Target, a YlxR domain-containing protein from Bacillota: MKKRKIPMRKCVGCQEMMPKKSLLRVVITPDDETHIDTTGKKSGRGSYVCYDEECLNKAMKNKGLEKSLKAKINKEMYETIDYSIKRYNLLNKGNNEI
Starting binder, a nanobody numbered sequentially along its chain: QVQLVESGGGSVQAGGSLRLSCAASGSVLIIIFMAWFRQAPGKGREGVAVIGPSTYYADAVKGRFTISQDNAKNTLYLQMNSLKPEDTAMYYCAAVVTVYNRTSYLRPEEYDYWGQGTQVTVSS

Structure prediction before any mutation:
């Protein structure tokens, strides 16, 4: 019998509930700065997207990050999110490669 | 907790070349992107090159230095060609794990993890 729950968050791209640690976090800090936070430790309101390029594309089209954070996300930040997702997947493919 | 270890520094005559390496280890999945910095004696630490969604170079090294990476091995490189005495400095590898709405990430205060540095000395 499991006594504790794994923290779950919704991916704003695919709308599925996922383990928090499996998601890329975007946070708005108390001083109104938007950050990509791969540590999960940055203080502020967080929004989450899968490490999946299709989920990022969906989030961009539906403005899921902007709506969740109540902030604008500029093109450079989206490019950095995309870069981070691609890098993460390359490293994990290397780890999962036979 | 990320560790960065630079190598490849040394002494070279003006006009020569060196290739620096930086091996990242530990929690490498949290790294968003990486960069090279340098610090000459009596001066502040200055950005040299950044590799991320775009590649940026300081004006003083454009056309002579090339930043690159091997993501499979979490290794960052700096190819330094046509070296000048003004390039003499301690060269540092740096990594960022949180990223703001900023343009180039050439400022040292933007970086979360640092290596110990490798010395490059260019003699005339």

Every structure and every binding effect described here is computed by a model; none has been measured in a laboratory.

## Variant 1: Y100->W

If I had to sum up Y100->W in a word, it'd be neutral, as far as the prediction goes. Y100 sits in the binder's CDR3, where its ring rests against H35 on a strand of the target. W100 keeps that contact and adds one with the target's neighboring E33. Both side chains are large and aromatic, so the swap probably changes little of the local character. The starting design remains the best design so far, with Y100 in place.

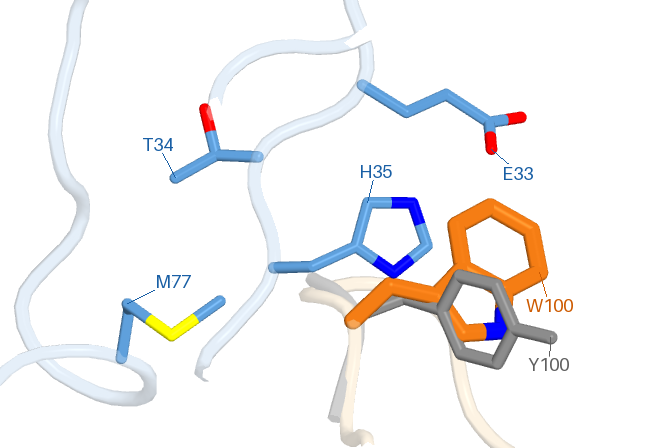
Y100->W in close-up, with the old side chain gray, the new one orange, and target residues including E33 and H35 blue. Here and below, any dashes link polar atoms that lie close in one sampled model; the text goes by what most predictions agree on, which may be fewer bonds.

## Variant 2: P53->A

Per the model, binding after P53->A, relative to the best design so far, moves neither up nor down. P53 lies in the binder's CDR2 and leans on a target helix, touching E79, T80 and Y83. A53 still reaches E79 and Y83 but loses T80. Alanine is smaller than proline, which likely accounts for the lost contact, and the model sees no real cost in it. P53 stays.

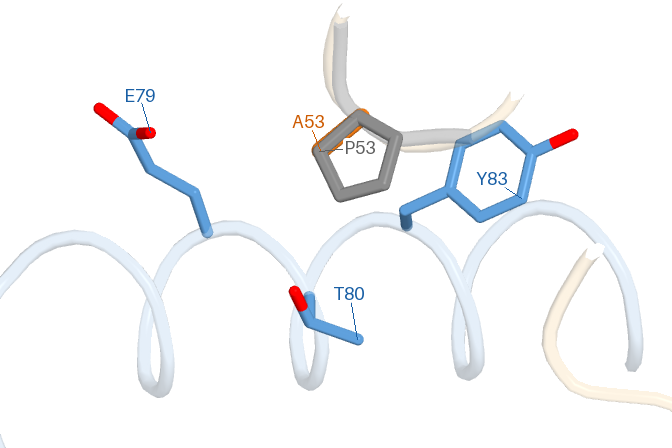
P53->A in close-up, beside target residues E79, T80 and Y83.

## Variant 3: S54->R + Y100->S

Against the target, S54->R + Y100->S makes for a better binder, the model predicts. In the binder's CDR2, S54 has no lasting contact with the target, while R54 forms a salt bridge with the target's E79. In CDR3, S100 still touches the target's H35, as Y100 does, and the binder's R102 now lies against the target's E33. The pairing of opposite charges at R54 and E79 is a plausible source of the gain, but the two changes arrive together, so neither can claim it alone. Both are carried forward: the best design so far now has R54 and S100.

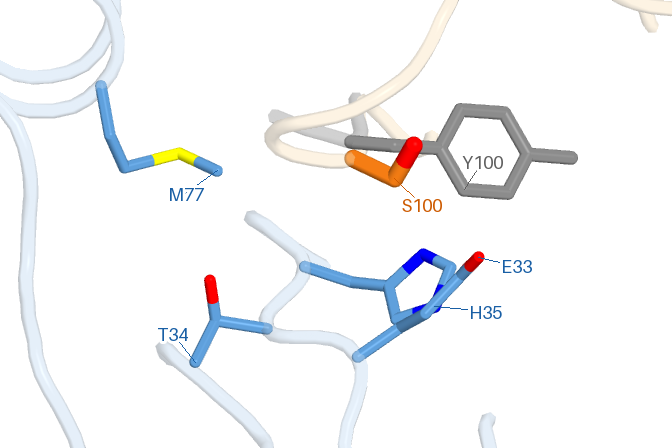
Y100->S in close-up, with target residues including E33 and H35.

## Variant 4: L29->M + I31->Y

For this binder, L29->M + I31->Y hinders binding, according to the prediction. Both positions are in CDR1. L29 nestles against the target's Y88 and L91, and M29 adds the target's N92. I31 contacts the target's R87 and hydrogen-bonds to it through the binder's backbone; Y31 keeps all of that and adds a side-chain hydrogen bond to the same residue. Even the binder's F33 gains a contact, with the target's T80. The contacts therefore don't explain the decline, a useful reminder that more contacts need not mean a better prediction. L29 and I31 stay.

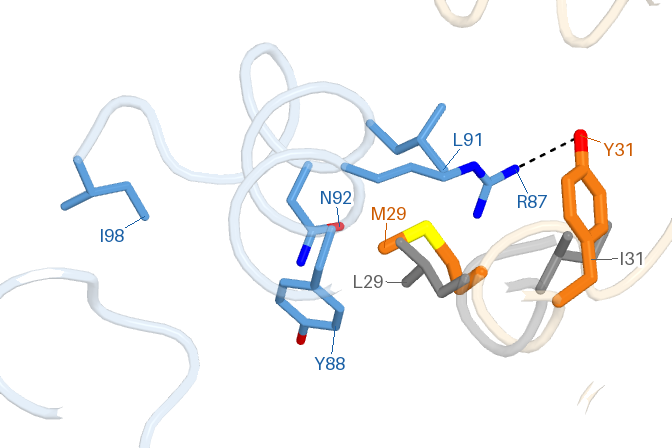
L29->M + I31->Y in close-up, near target residues R87, Y88, L91 and N92.

## Variant 5: I30->L + T98->I

If I had to sum up I30->L + T98->I in a word, it'd be better, by the model's reckoning. In CDR1, residue 30 hydrogen-bonds through its backbone to T38 in a target loop; L30 keeps that bond and also brings its side chain against T38. In CDR3, T98 contacts the target's D37 and K42, whereas I98 touches H35, D37, T39 and K42. The binder's V99 gives up its contact with the target's T80. Isoleucine is larger and less polar than threonine, which may help it cover more of this surface, though the pair can't be separated. Both changes are kept, so the best design so far now carries L30, R54, I98 and S100.

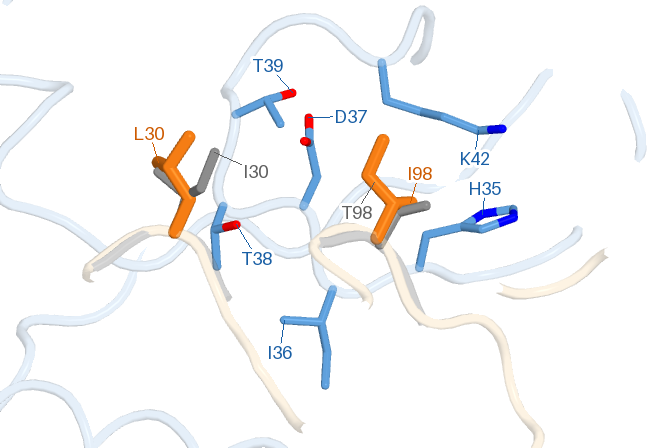
I30->L + T98->I in close-up, with target residues including H35, D37, T38, T39 and K42.

## Variant 6: V28->I + G52->W

Per the model, binding after V28->I + G52->W, relative to the best design so far, moves downward. In CDR1, I28 preserves the backbone hydrogen bond that V28 makes to the target's R87. In CDR2, G52 only grazes the target's Y83, while W52 spreads across E79, T80 and Y83. At the same time, the binder's P53 loses its contacts with E79 and T80, and the binder's N101 gains one with the target's M77. One reading is that the bulky tryptophan takes over surface P53 already uses, although V28->I could also contribute. V28 and G52 stay.

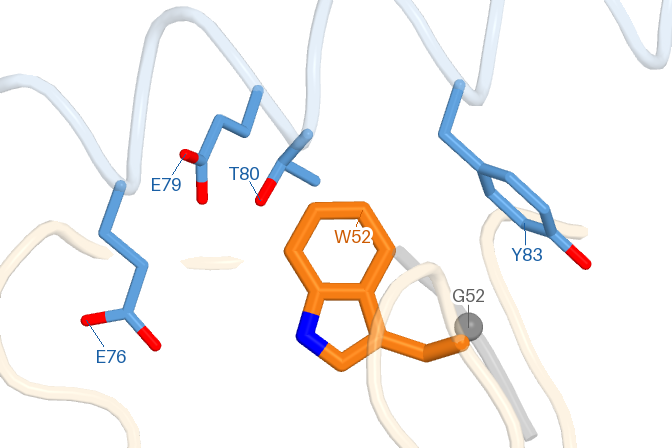
G52->W in close-up, with target residues E76, E79, T80 and Y83.

## Variant 7: P53->A + N101->A

Against the target, P53->A + N101->A makes for an unchanged binder, in the model's estimate. A53 behaves as it does in the earlier variant, keeping the target's E79 and Y83 and losing T80. In CDR3, N101 shares a backbone-to-backbone hydrogen bond with T34 on a target strand, and A101 retains it. Since that bond doesn't involve the side chain, trimming asparagine to alanine need not disturb it. The best design so far keeps P53 and N101.

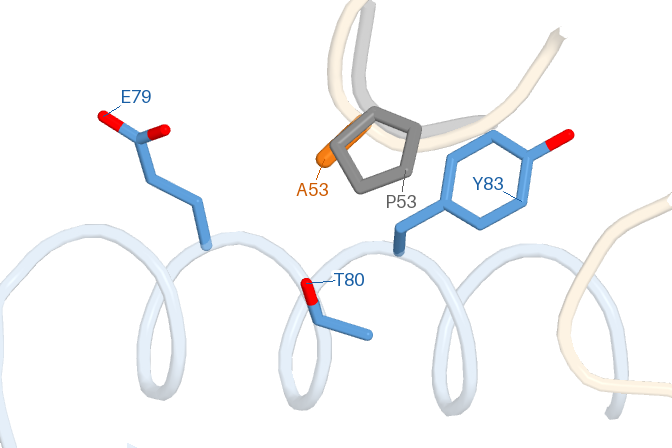
P53->A in close-up, from the variant that also carries N101->A, with target residues E79, T80 and Y83.

## Variant 8: L29->F + I51->M

For this binder, L29->F + I51->M is expected to be binding-neutral. F29 in CDR1 touches the same target residues as L29: Y88, L91 and N92. In CDR2, both I51 and M51 make only glancing contact with the target's Y83. Every side chain involved, old or new, is largely apolar, which fits the small effect. L29 and I51 stay.

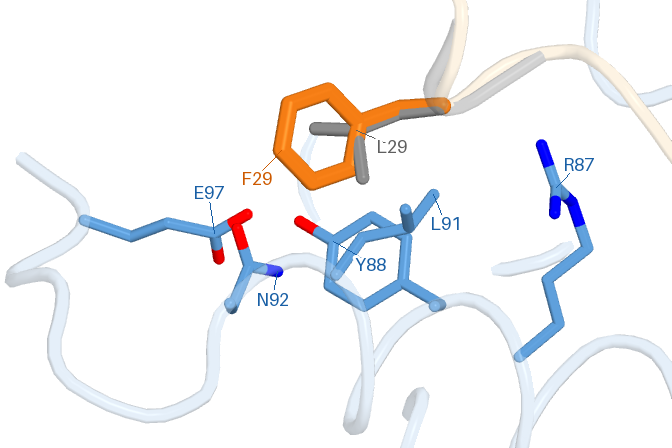
L29->F in close-up, with target residues including Y88, L91 and N92.

## Variant 9: V97->H + S100->G

If I had to sum up V97->H + S100->G in a word, it'd be worse, on the model's prediction. V97, in CDR3, bonds through its backbone to the target's T38 and rests its side chain on T39; H97 keeps all of these contacts. S100 touches the target's H35, but G100 merely skims E33, T34, H35 and M77. The binder's F33 picks up the target's T80. Glycine has no side chain to fill the space, a possible reason for the decline, yet the histidine can't be ruled out. V97 and S100 stay.

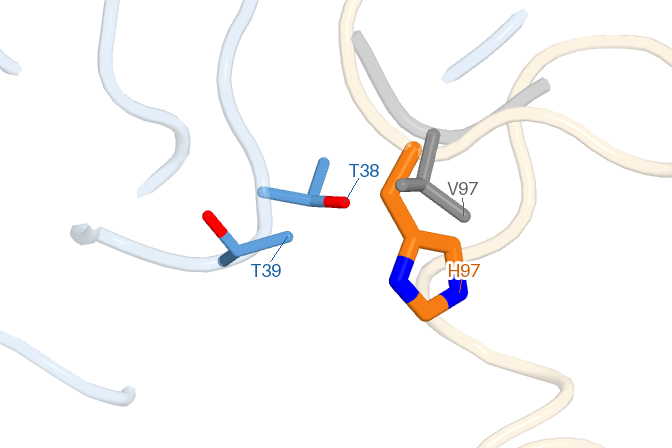
V97->H in close-up, with target residues T38 and T39.

## Variant 10: I32->Q

Per the model, binding after I32->Q, relative to the best design so far, moves sharply downward. I32 sits in CDR1 and covers the target's I36 and T38. Q32 leaves both and hydrogen-bonds instead to the target's S84. Elsewhere, the binder's V97 loses its backbone-to-backbone hydrogen bond with T38 and its contact with T39, while F33 gains T80 and Y83. Here the change stands alone, so the predicted loss belongs to it. The likely reason is that a polar glutamine is a poor substitute for an apolar side chain beside I36. I32 stays.

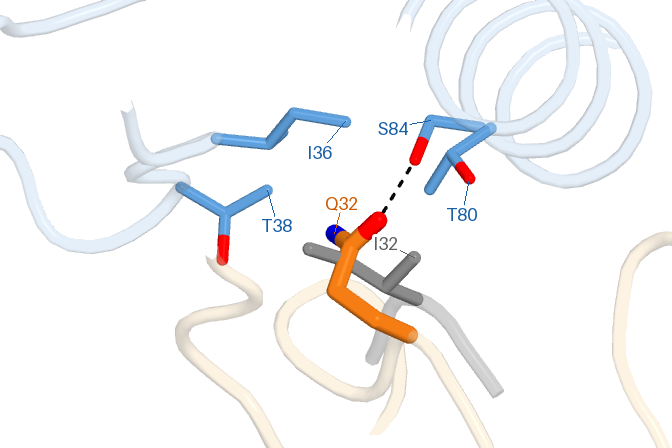
I32->Q in close-up, with target residues I36, T38, T80 and S84.

## Variant 11: I51->L + V99->T

Against the target, I51->L + V99->T makes for an unchanged binder, or so the model suggests. L51 grazes the target's Y83 just as I51 does. In CDR3, T99 keeps V99's backbone-to-backbone hydrogen bond with the target's I36 and adds side-chain contact there. The binder's S100 gains a hydrogen bond and close contact with the target's E33, but N101 loses its backbone bond with T34. These gains and losses may roughly cancel. I51 and V99 stay.

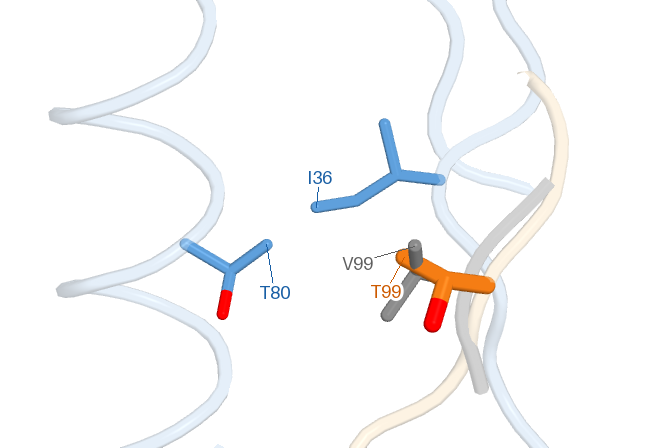
V99->T in close-up, with target residues I36 and T80.

## Variant 12: P53->A

For this binder, P53->A is binding-neutral, the model indicates. This is the same single change tried on the starting design, now made with L30, R54, I98 and S100 present. The contacts tell the same story: A53 holds on to the target's E79 and Y83 and lets go of T80. The smaller side chain again appears sufficient. P53 nevertheless stays in the best design so far.

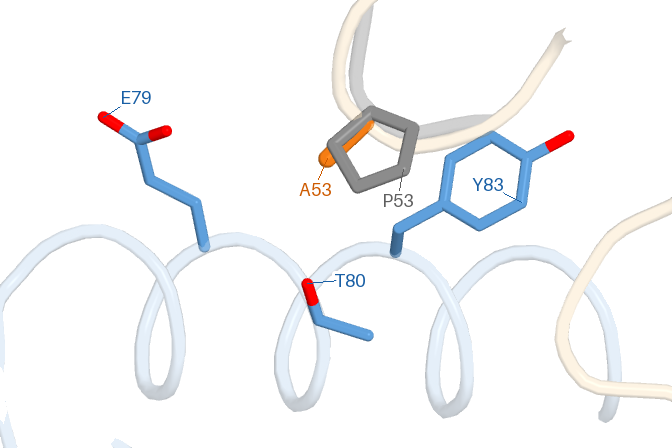
P53->A in close-up, made on the design with R54, alongside target residues E79, T80 and Y83.

## Variant 13: L29->S + G52->V

If I had to sum up L29->S + G52->V in a word, it'd be worse, again as a prediction. L29 touches the target's Y88, L91 and N92. S29 keeps Y88, loses L91, and trades its contact with N92 for a hydrogen bond. In CDR2, V52 only brushes T80 and Y83, little more than G52 does. The binder's framework residue N71 gains contact with the target's R87. Serine is small and polar, so it probably serves the apolar L91 less well, though G52->V may share the blame. L29 and G52 stay.

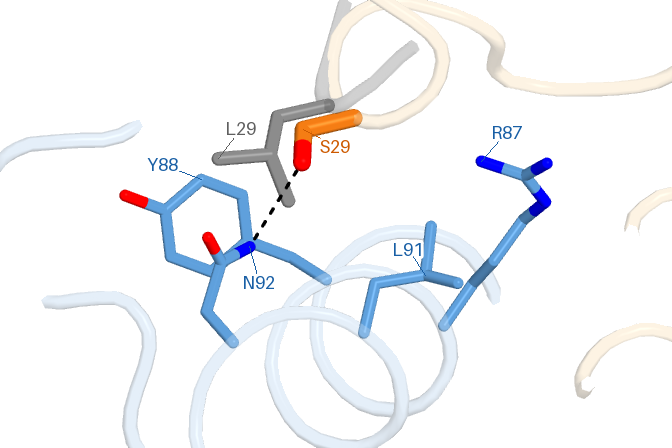
L29->S in close-up, with target residues R87, Y88, L91 and N92.

## Variant 14: R102->K

Per the model, binding after R102->K, relative to the best design so far, moves neither up nor down. At this stage R102, in CDR3, has no lasting contact with the target, while K102 settles against the target's E33. Both side chains are positively charged, so the character of the position is largely preserved. R102 stays.

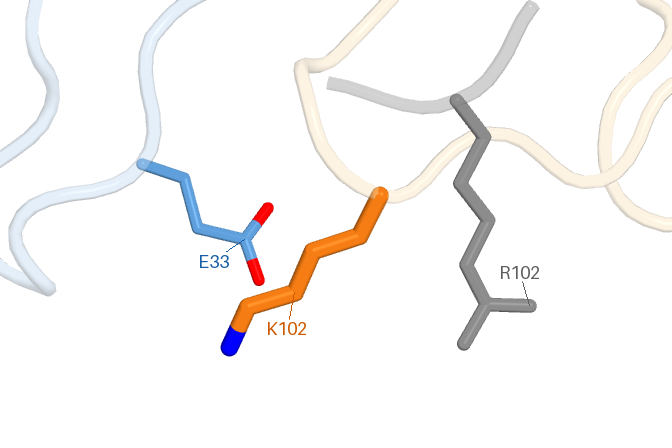
R102->K in close-up, with target residue E33.

## Variant 15: P53->I + N101->T

Against the target, P53->I + N101->T makes for a worse binder, the model predicts. I53 touches the same three target residues as P53: E79, T80 and Y83. T101 loses the backbone bond with the target's T34 and contacts E76 and M77 instead. The binder's F33 gains Y83, and S100 gains a hydrogen bond and contact with E33. The lost backbone bond is a tempting culprit, but I51->L + V99->T loses it too without a predicted penalty, so the contacts leave the cause open. P53 and N101 stay.

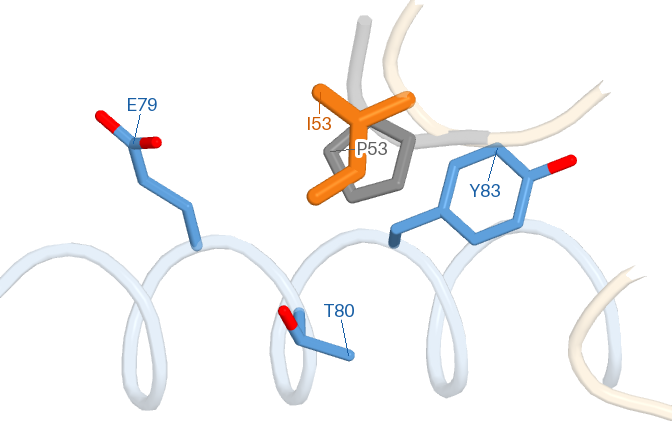
P53->I in close-up, with target residues E79, T80 and Y83.

## Variant 16: I51->G

For this binder, I51->G is binding-neutral in the model's view. I51 has only a faint contact with the target's Y83, and G51 has none that lasts. With so little contact to lose, removing the side chain plausibly costs little at the interface. I51 stays.

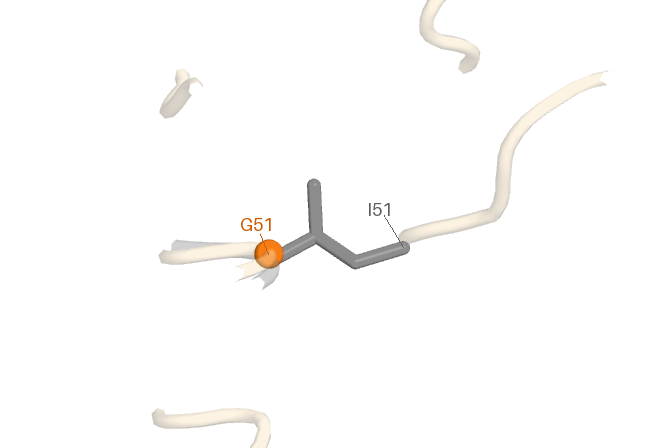
I51->G in close-up, with no target residue near enough to be drawn.

## Variant 17: I98->V + S100->V

If I had to sum up I98->V + S100->V in a word, it'd be worse, in the model's judgment. V98 keeps the target's H35 and D37 but loses T39 and K42. V100 touches H35, as S100 does, and the binder's N101 gains M77. Valine is smaller than isoleucine, which may explain the reduced reach at position 98, but the effect of V100 isn't isolated. I98 and S100 stay.

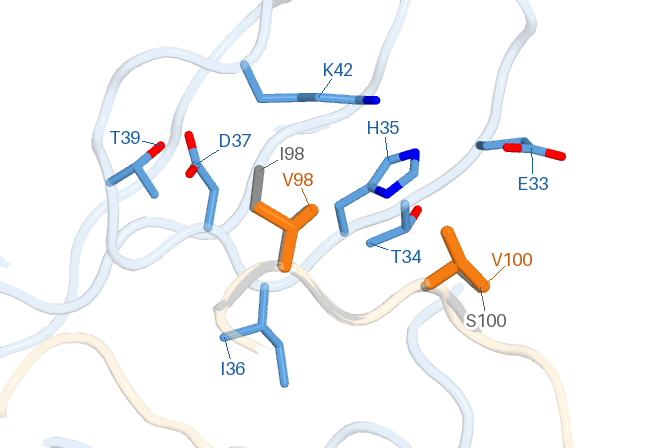
I98->V + S100->V in close-up, with target residues including H35, D37, T39 and K42.

## Variant 18: T103->P

Per the model, binding after T103->P, relative to the best design so far, moves upward. T103, in CDR3, makes no lasting contact with the target; P103 rests against E76 on a target helix. The binder's N101 also gains a backbone hydrogen bond to N74 in a target loop. These added contacts are a reasonable explanation for the gain, which belongs to this single change. P103 is carried forward.

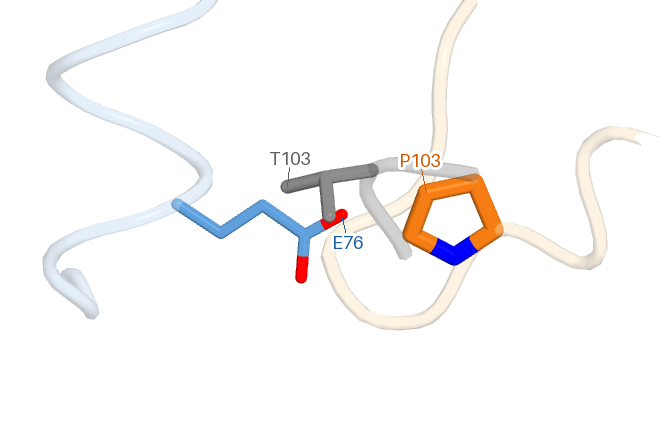
T103->P in close-up, with the old binder laid onto the new pose and target residue E76 shown.

## The overall best

The last variant is the best overall, combining I30->L, S54->R, T98->I, Y100->S and T103->P. It is predicted to bind far better than the starting design.

Final binder: QVQLVESGGGSVQAGGSLRLSCAASGSVLLIIFMAWFRQAPGKGREGVAVIGPRTYYADAVKGRFTISQDNAKNTLYLQMNSLKPEDTAMYYCAAVVIVSNRPSYLRPEEYDYWGQGTQVTVSS

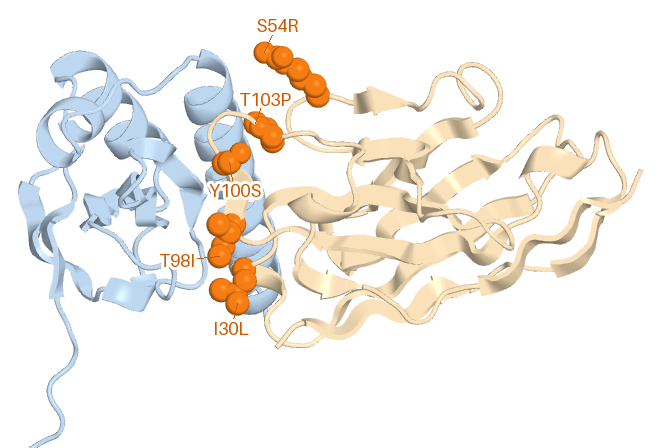
The whole final complex, with the target pale blue, the binder pale orange, and the side chains that differ from the start as orange spheres.

## What this target wants from a binder

The predictions favor an apolar CDR1. Position 32 gives the clearest lesson: keep isoleucine against the target's I36 and T38, and avoid glutamine. Position 29 also seems to suit an apolar side chain facing Y88 and L91; phenylalanine is tolerated, while serine appears only in a losing pair. Leucine at 30 belongs to a winning pair.

In CDR2, an arginine at 54 can meet the target's E79, though its benefit was never isolated. Position 53 tolerates alanine, and 51 hardly matters. Keeping 52 small looks prudent, since tryptophan and valine both occur in losing pairs.

In CDR3, backbone hydrogen bonds from 97, 99 and 101 run along the target's strand and the loop after it, at I36, T38 and T34. Isoleucine at 98 looks preferable to threonine or valine, and serine at 100 to glycine or valine, but all of that evidence comes from paired changes. Proline at 103, beside E76, is the one improvement the predictions credit to a single change.